# Nanobody recognition of an HTH luxR-type domain-containing protein

The target was a bacterial HTH luxR-type domain-containing protein.

Target sequence: MKRKRSKRKVVREDRPKLLSRRESQVVELMGKGLSRAEISDRLGVSRKCVSVFIERARAKFHLKTALQLRHLAFRLEENRKMFLQ

Starting nanobody, numbered sequentially along the chain: QVQLQESGGGLVQAGGSLRLSCAASGRTLDYYDTGWFRQAPGKEREFVAAIRRSDGSTKYVDSVKGRFTISRDNSKNTVYLEMNSLKPEDTAVYYCGAEYAGFSSIDEPELYLYWGQGTQVTVSS

Folding the sequences together gives this model.
């Protein structure tokens, strides 16, 4: 019986738990009140790409809905304004 | 919405030890990075220590390295700060904070949306 080393190391990024640059940009713009269409225009990516970034960020934050992600984004923007003034 | 409550502060002589506790309720800490910040009179709130939810890695401000240890007990939904070799300069109100896991930074207070009420630590000479 052969014992395999069946462990595949194909995936180099085991850290998808952190937001990517694009996901972070999307969350910031959500906090400023931009719609998916406005985010698409601002970042120069398709609306489909924006939806993918939203879903990934939602999942990484362990949130159940995109609405919860937008509420989180608003709260972070409010908090940032208080610290930066 | 997570609620945080600190305990374990007090008056201690220099060289002494204290263990602070941060008990979370309303939501599990599995969703958050957790950190300790402190504020001395007349100073801004400063980062002390944090523990990342995703991999359990920790970060400390340089002035407490080797003296303070942050840890998490998931079964009790609680984070601890064990403080040894305390100095008068450690005197402050200590706040437990939580940020959603997923940020690359764990030492920026503006990312922490949930805070406890604070516990006073006073280190006398």
């Amino acid at each position: 019986m052969k014992r395999k080393r069946s462990k595949r190391k194909v995936v180099r990024e085991d850290r998808p738990k952190l937001l990517s640059r694009r996901e972070s940009q999307v969350v910031e713009l959500m906090g400023k009140g931009l719609s998916r269409a406005e985010i698409s225009d601002r970042l120069g990516v398709s609306r489909k790409c924006v939806s993918v970034f939203i879903e990934r960020a939602r999942a990484k934050f362990h949130l159940k809905t995109a609405l919860q992600l937008r509420h989180l984004a608003f709260r972070l923007e409010e908090n940032r304004k208080m610290f930066l003034q | 919405q997570v609620q945080l409550q600190e305990s374990g502060g007090g008056l201690v002589q220099a060289g002494g030890s204290l263990r602070l506790s941060c008990a979370a309720s309303g939501r599990t800490l599995d969703y958050y990075d957790t950190g300790w910040f402190r504020q001395a009179p007349g100073k801004e709130r400063e980062f002390v220590a944090a523990i990342r939810r995703s991999d359990g890695s920790t970060k400390y401000v340089d002035s407490v390295k080797g003296r303070f240890t942050i840890s998490r007990d998931n079964s009790k939904n609680t984070v601890y700060l064990e403080m040894n070799s305390l100095k008068p300069e450690d005197t402050a109100v200590y706040y437990c904070g939580a940020e959603y896991a997923g940020f690359s930074s764990i030492d920026e207070p503006e990312l922490y949306l949930y805070w406890g009420q604070g516990t006073q630590v006073t280190v006398s000479s």

None of these binders was made or assayed, so every structure and every effect on binding is a prediction.

## Y31G

The change Y31G, in CDR1, was predicted to be very harmful. In the starting nanobody, which served as the template (the best design so far), the tyrosine ring lay against H62 in a target loop. Glycine has no side chain to offer the histidine, and it also loosens the backbone. Either effect may have mattered, but the complex could not be modelled reliably enough to tell.

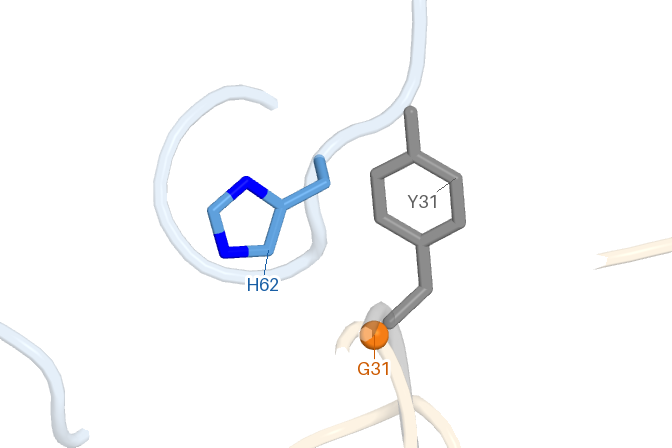
Y31G overlaid on the template's pose near target H62, with the old side chain in gray, the new residue in orange and the target in blue. Each close-up shows one of several predicted models, with close polar atoms joined by dashes; the text counts only contacts that most of the models share.

## L113M

Computed binding went down sharply with L113M, in CDR3. The leucine had rested against R75, L76 and N79 on a target helix, and the methionine design found no dependable binding position. Both residues are hydrophobic, but methionine is unbranched and more flexible, which suggested that this site needed the shape of leucine as well as its nonpolar character.

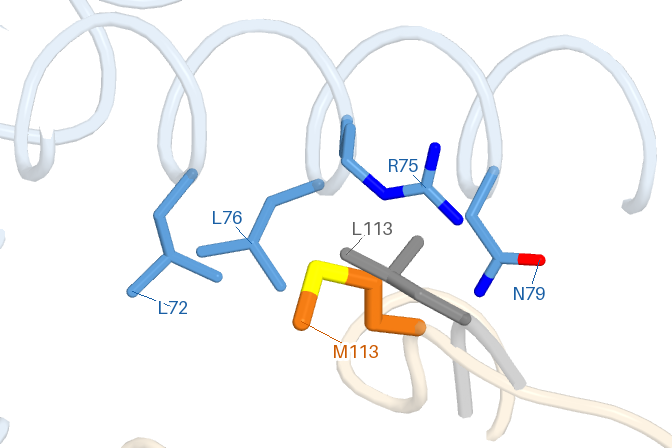
L113M beside target L72, R75, L76 and N79.

## Y31T

Y31T was predicted to be highly harmful. As with glycine, the nanobody's placement on the target became uncertain. Threonine retains a hydroxyl group but is much shorter than tyrosine, and probably could not reproduce the ring's contact with target H62.

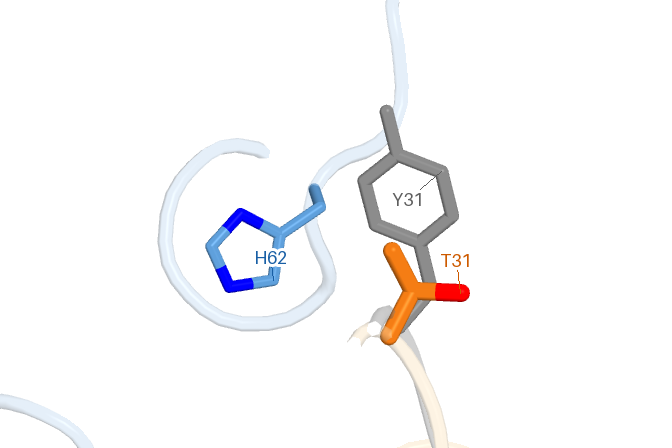
Y31T superimposed on the template's pose, with target H62.

## E110W

With E110W, in CDR3, computed binding went up, and this design became the template. The glutamate had lain against target R80 and F83 while its backbone formed a hydrogen bond to N79. Tryptophan preserved all of this and also reached L84. Its broad indole ring plausibly suited the exposed phenylalanine and leucine better than a carboxylate did. Although an arginine was nearby, the glutamate had made no salt bridge with it, so little seemed to be lost with the charge.

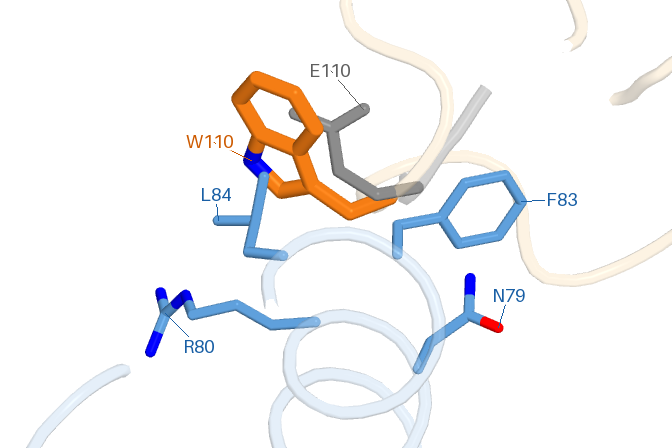
E110W with target N79, R80, F83 and L84.

## S104R

S104R, also in CDR3, was predicted to be helpful and was carried forward. Serine had only grazed L18 in the target's N-terminal loop region. Arginine settled against that leucine and formed a hydrogen bond to the backbone of target L19. The gain may have reflected the two parts of its side chain: a hydrocarbon stem that can cover nonpolar surface and a polar tip that can donate hydrogen bonds.

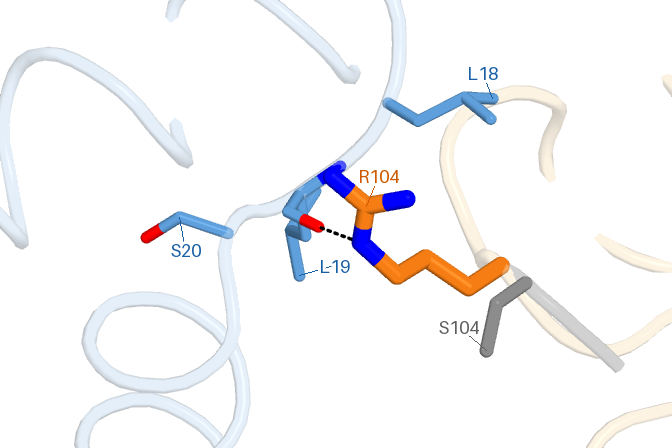
S104R next to target L18, L19 and S20.

## G102W

The CDR3 change G102W drove computed binding far down, and glycine stayed. The backbone hydrogen bond between this position and the backbone of target L19 survived. Tryptophan added contacts with target K60, F61 and H62, including a hydrogen bond to the K60 backbone, and binder F103 now met L19.

However, the nanobody shifted. Its R104 lost the hydrogen bond to L19, and its Y114 no longer lay against target R75. The indole was probably too large to fit without disturbing the rest of the interface.

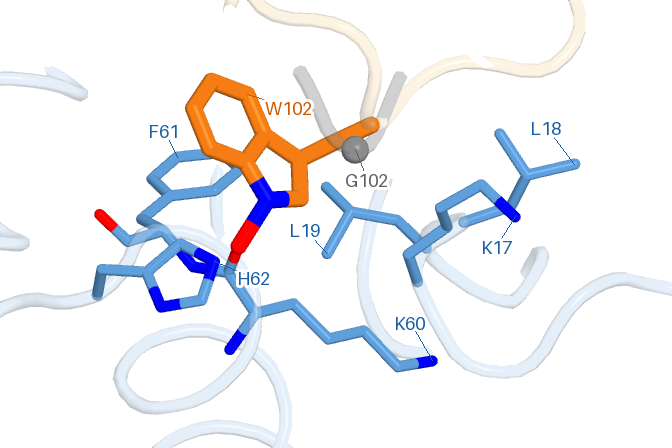
G102W among target K17, L18, L19, K60, F61 and H62.

## Y112N

Y112N was predicted to do severe harm, and no trustworthy model of the complex emerged. This CDR3 tyrosine had engaged target N79 only through a backbone hydrogen bond, which asparagine could in principle also make. The contacts therefore did not explain the loss, although the ring may have supported the shape of the binder's own loop.

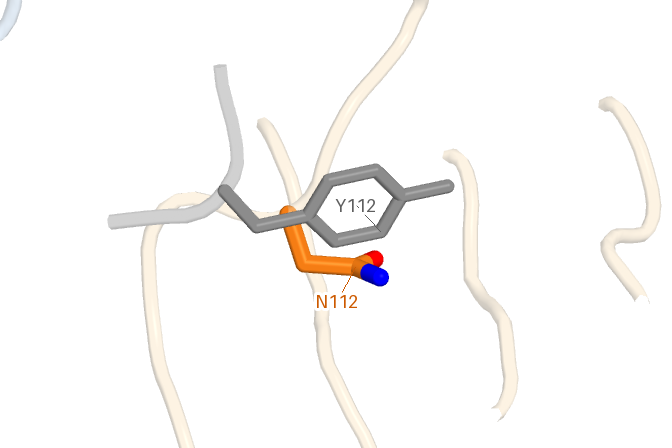
Y112N laid onto the template's pose, with no target residue near enough to be drawn.

## S54F

S54F, in CDR2, was predicted to be harmless but no real help, so serine was retained. Serine had touched target K17, and phenylalanine contacted both K17 and L18. There was evidently room for a ring, but the extra contact brought no clear benefit.

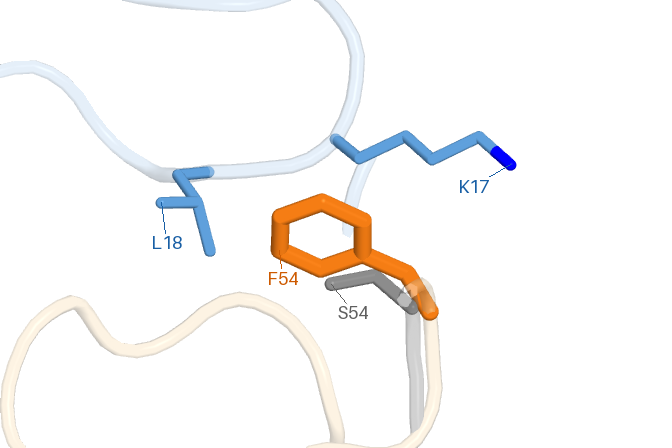
S54F alongside target K17 and L18.

## R104W

Computed binding fell steeply with R104W. Tryptophan still covered target L18 but lacked arginine's hydrogen bond to the L19 backbone. Serine had lacked that bond too, so its absence was unlikely to be the whole explanation. A rigid, bulky ring may have fitted this loop less well than a slender, flexible chain.

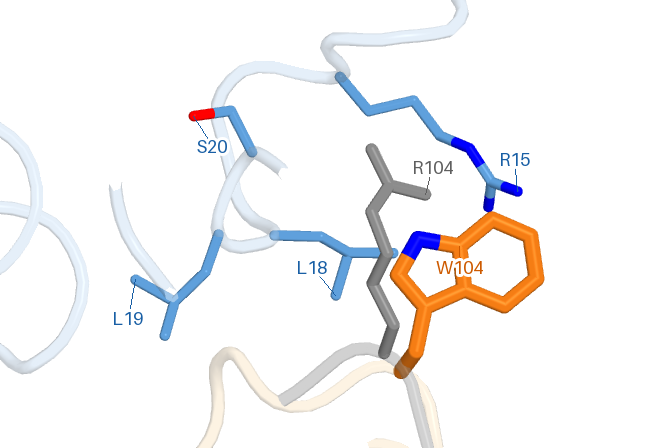
R104W with target R15, L18, L19 and S20.

## R52A, G56D and G102V

Together, R52A and G56D in CDR2 and G102V in CDR3 were predicted to be helpful, and all three entered the template. Alanine gave up the slight contact that binder R52 had made with target L18. At position 56, where glycine had no lasting contact, aspartate formed a salt bridge with target R15. Valine kept the backbone hydrogen bond to target L19 and nestled against L19, K60 and F61.

Binder R53 also came to lie on target P16 and made a backbone hydrogen bond to R15, although this brought like charges close together. Meanwhile, binder R104 lost its hydrogen bond to L19, and Y114 lost its packing against R75. Better charge pairing in CDR2 and a compact hydrophobic filling at 102 were both plausible contributors, but no design separated their effects.

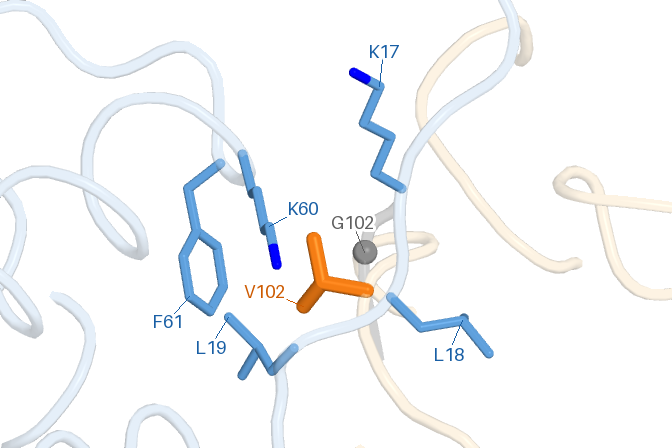
G102V among target K17, L18, L19, K60 and F61.

## Y31T, R53D and A101L

Combining Y31T, R53D and A101L sent computed binding down. Threonine did not hold the contact with target H62. Aspartate at 53 might have been expected to attract target R15, yet it made no stable contact, and the arginine's interactions with R15 and P16 disappeared. In CDR3, A101 had sat against P16, whereas leucine only brushed L18.

The nanobody moved, breaking the salt bridge from its D56 and the contacts of its F103 with L19 and L113 with N79. New packing of binder W110 on N79 and L113 on L72 apparently did not compensate. Y31T had been harmful alone in an earlier template, so the other two changes could not be judged individually.

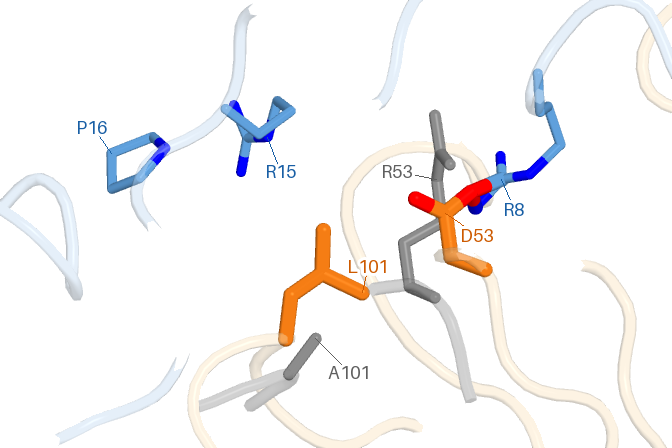
R53D and A101L with target R8, R15 and P16.

## L113Y

A large drop in computed binding followed L113Y. Tyrosine stayed against target R75 and reached L72, but gave up leucine's contacts with L76 and N79. In CDR2, binder R53 also came away from R15 and P16. Taken with the methionine result, this pointed to a site on the helix that fitted a compact, branched side chain better than a longer one.

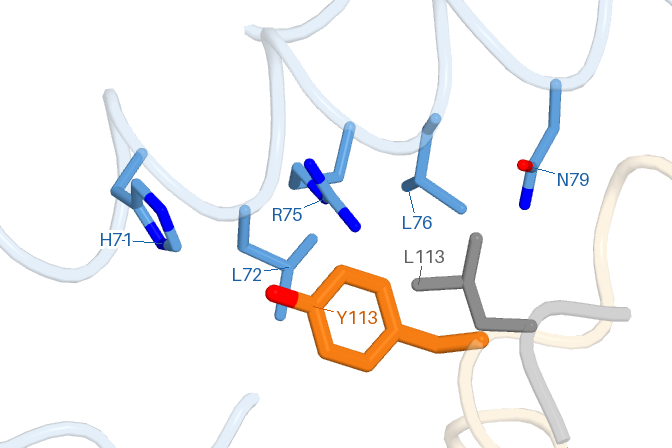
L113Y beside target H71, L72, R75, L76 and N79.

## W110Q, Y112N and L113N

The combination of W110Q, Y112N and L113N was predicted to be very harmful, leaving the binding arrangement unresolved. Binder W110 and L113 had covered the target helix from R75 to L84, and smaller polar amides were probably poor partners for its nonpolar surface. Y112N had already been damaging by itself, however, so the loss could not be assigned to any one change.

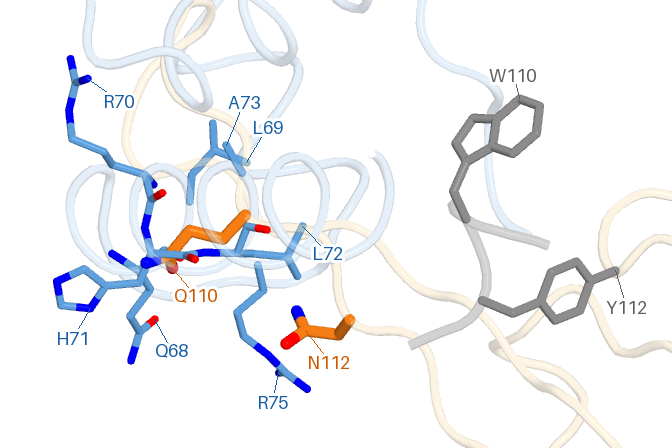
W110Q and Y112N overlaid on the template's pose, with target Q68, L69, R70, H71, L72, A73 and R75.

## L111G

L111G, in CDR3, lowered computed binding greatly. Leucine had only skimmed target L76 and N79, and glycine kept a marginal contact with L76. The nanobody nevertheless shifted: its W110 met L76 and its L113 met L72, while R53 and D56 lost their polar links to target R15. A more flexible CDR3 may have positioned the whole binder less well.

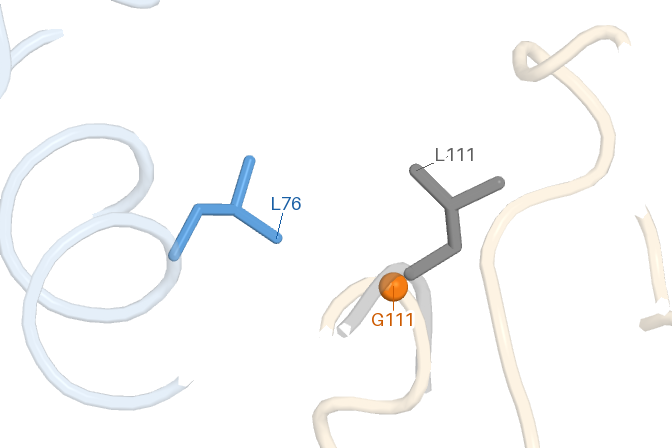
L111G near target L76, with the template laid onto the new pose.

## Y31R

Computed binding barely moved with Y31R, and tyrosine remained in the template. Arginine lay against target H62 much as tyrosine had. Since glycine and threonine had fared badly, the position appeared to need a side chain long enough to reach the histidine, aromatic or not.

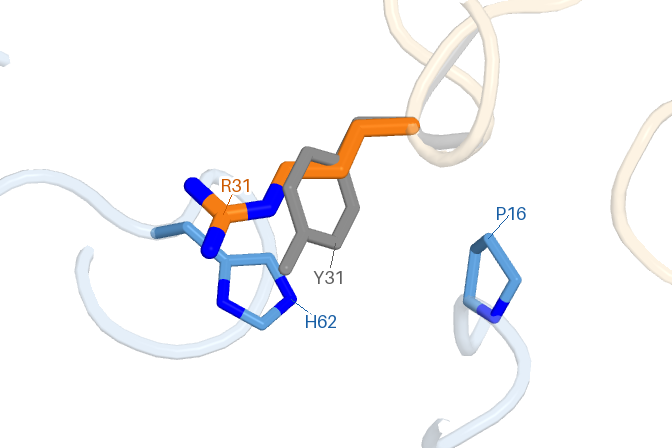
Y31R with target P16 and H62.

## V102I

V102I was predicted to be harmful. Isoleucine kept valine's backbone hydrogen bond to target L19 and its packing on L19, K60 and F61, and binder L113 gained a contact with L72. These contacts gave no clear reason for the decline. In light of the tryptophan result, even one extra carbon may have crowded the site.

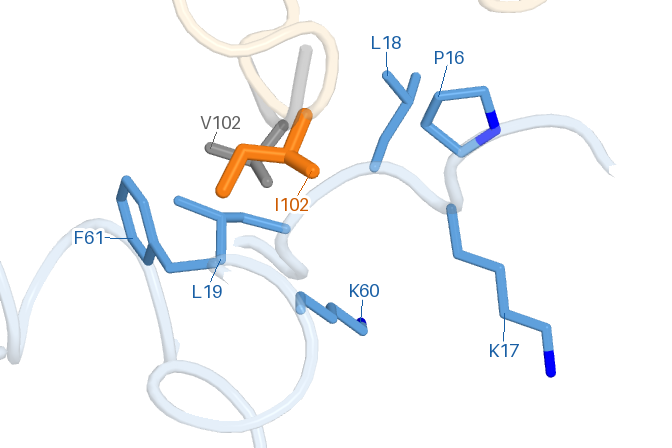
V102I among target P16, K17, L18, L19, K60 and F61.

## Y100F

The CDR3 change Y100F was predicted to be harmless, though it offered no gain and was not adopted. Phenylalanine lay against target F61 and L72 just as tyrosine had, while binder F103 lost its contact with L19. The hydroxyl thus seemed dispensable, with the ring providing the packing.

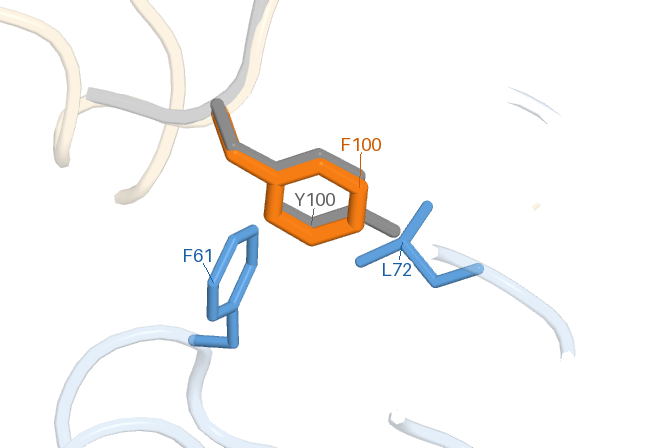
Y100F against target F61 and L72.

## Y112I

With Y112I, computed binding went far down. The backbone hydrogen bond to target N79 persisted, but the nanobody was displaced. Its L113 picked up L72, while its R53 and D56 lost their polar interactions with R15. Neither polar asparagine nor hydrophobic isoleucine had been able to replace this tyrosine, consistent with a role for the ring in shaping CDR3.

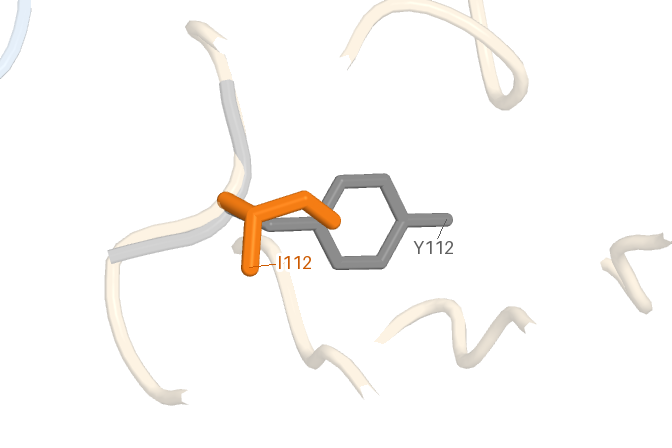
Y112I, with no target residue close enough to appear.

## What the predictions favored

The best design carried R52A, G56D, G102V, S104R and E110W. Its interface was modelled with confidence, and its predicted binding was far better than that of the starting nanobody.

Final sequence: QVQLQESGGGLVQAGGSLRLSCAASGRTLDYYDTGWFRQAPGKEREFVAAIARSDDSTKYVDSVKGRFTISRDNSKNTVYLEMNSLKPEDTAVYYCGAEYAVFRSIDEPWLYLYWGQGTQVTVSS

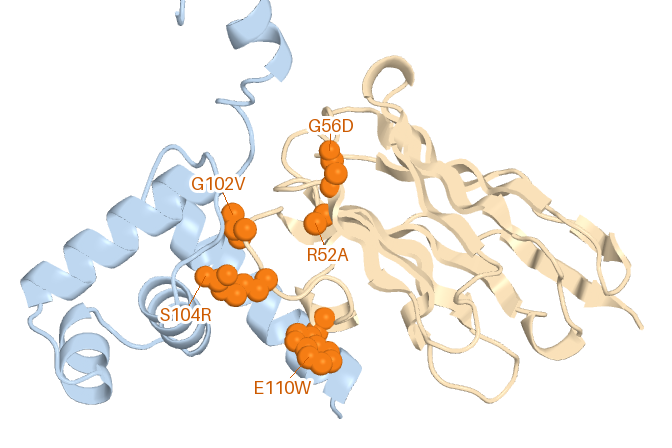
The final complex, with the target in pale blue, the binder in pale orange and the side chains that differ from the start as orange spheres.

CDR3 carried most of the interface. Along the target helix, the predictions favored tryptophan at binder position 110 over the R80, F83 and L84 patch, with P109 also on F83, and leucine at 113 against R75, L76 and N79. The backbones of binder residues 110 and 112 formed hydrogen bonds to N79, and Y114 formed one to R75. Around target F61, the favored binder placed aromatic rings at 100 and 103 and a compact valine at 102, whose backbone paired with L19.

At the target's loops, the predictions favored a long side chain at binder position 31 for H62 and arginine at 104 for L18. Binder D56 paired with R15, and R53 and A101 rested on P16, although none of these was tested alone.

The changes to avoid were short residues at 31, anything larger than valine at 102, tryptophan at 104, and methionine or tyrosine at 113. The predictions also favored keeping binder L111 and Y112, whose side chains hardly met the target but may have held CDR3 in shape.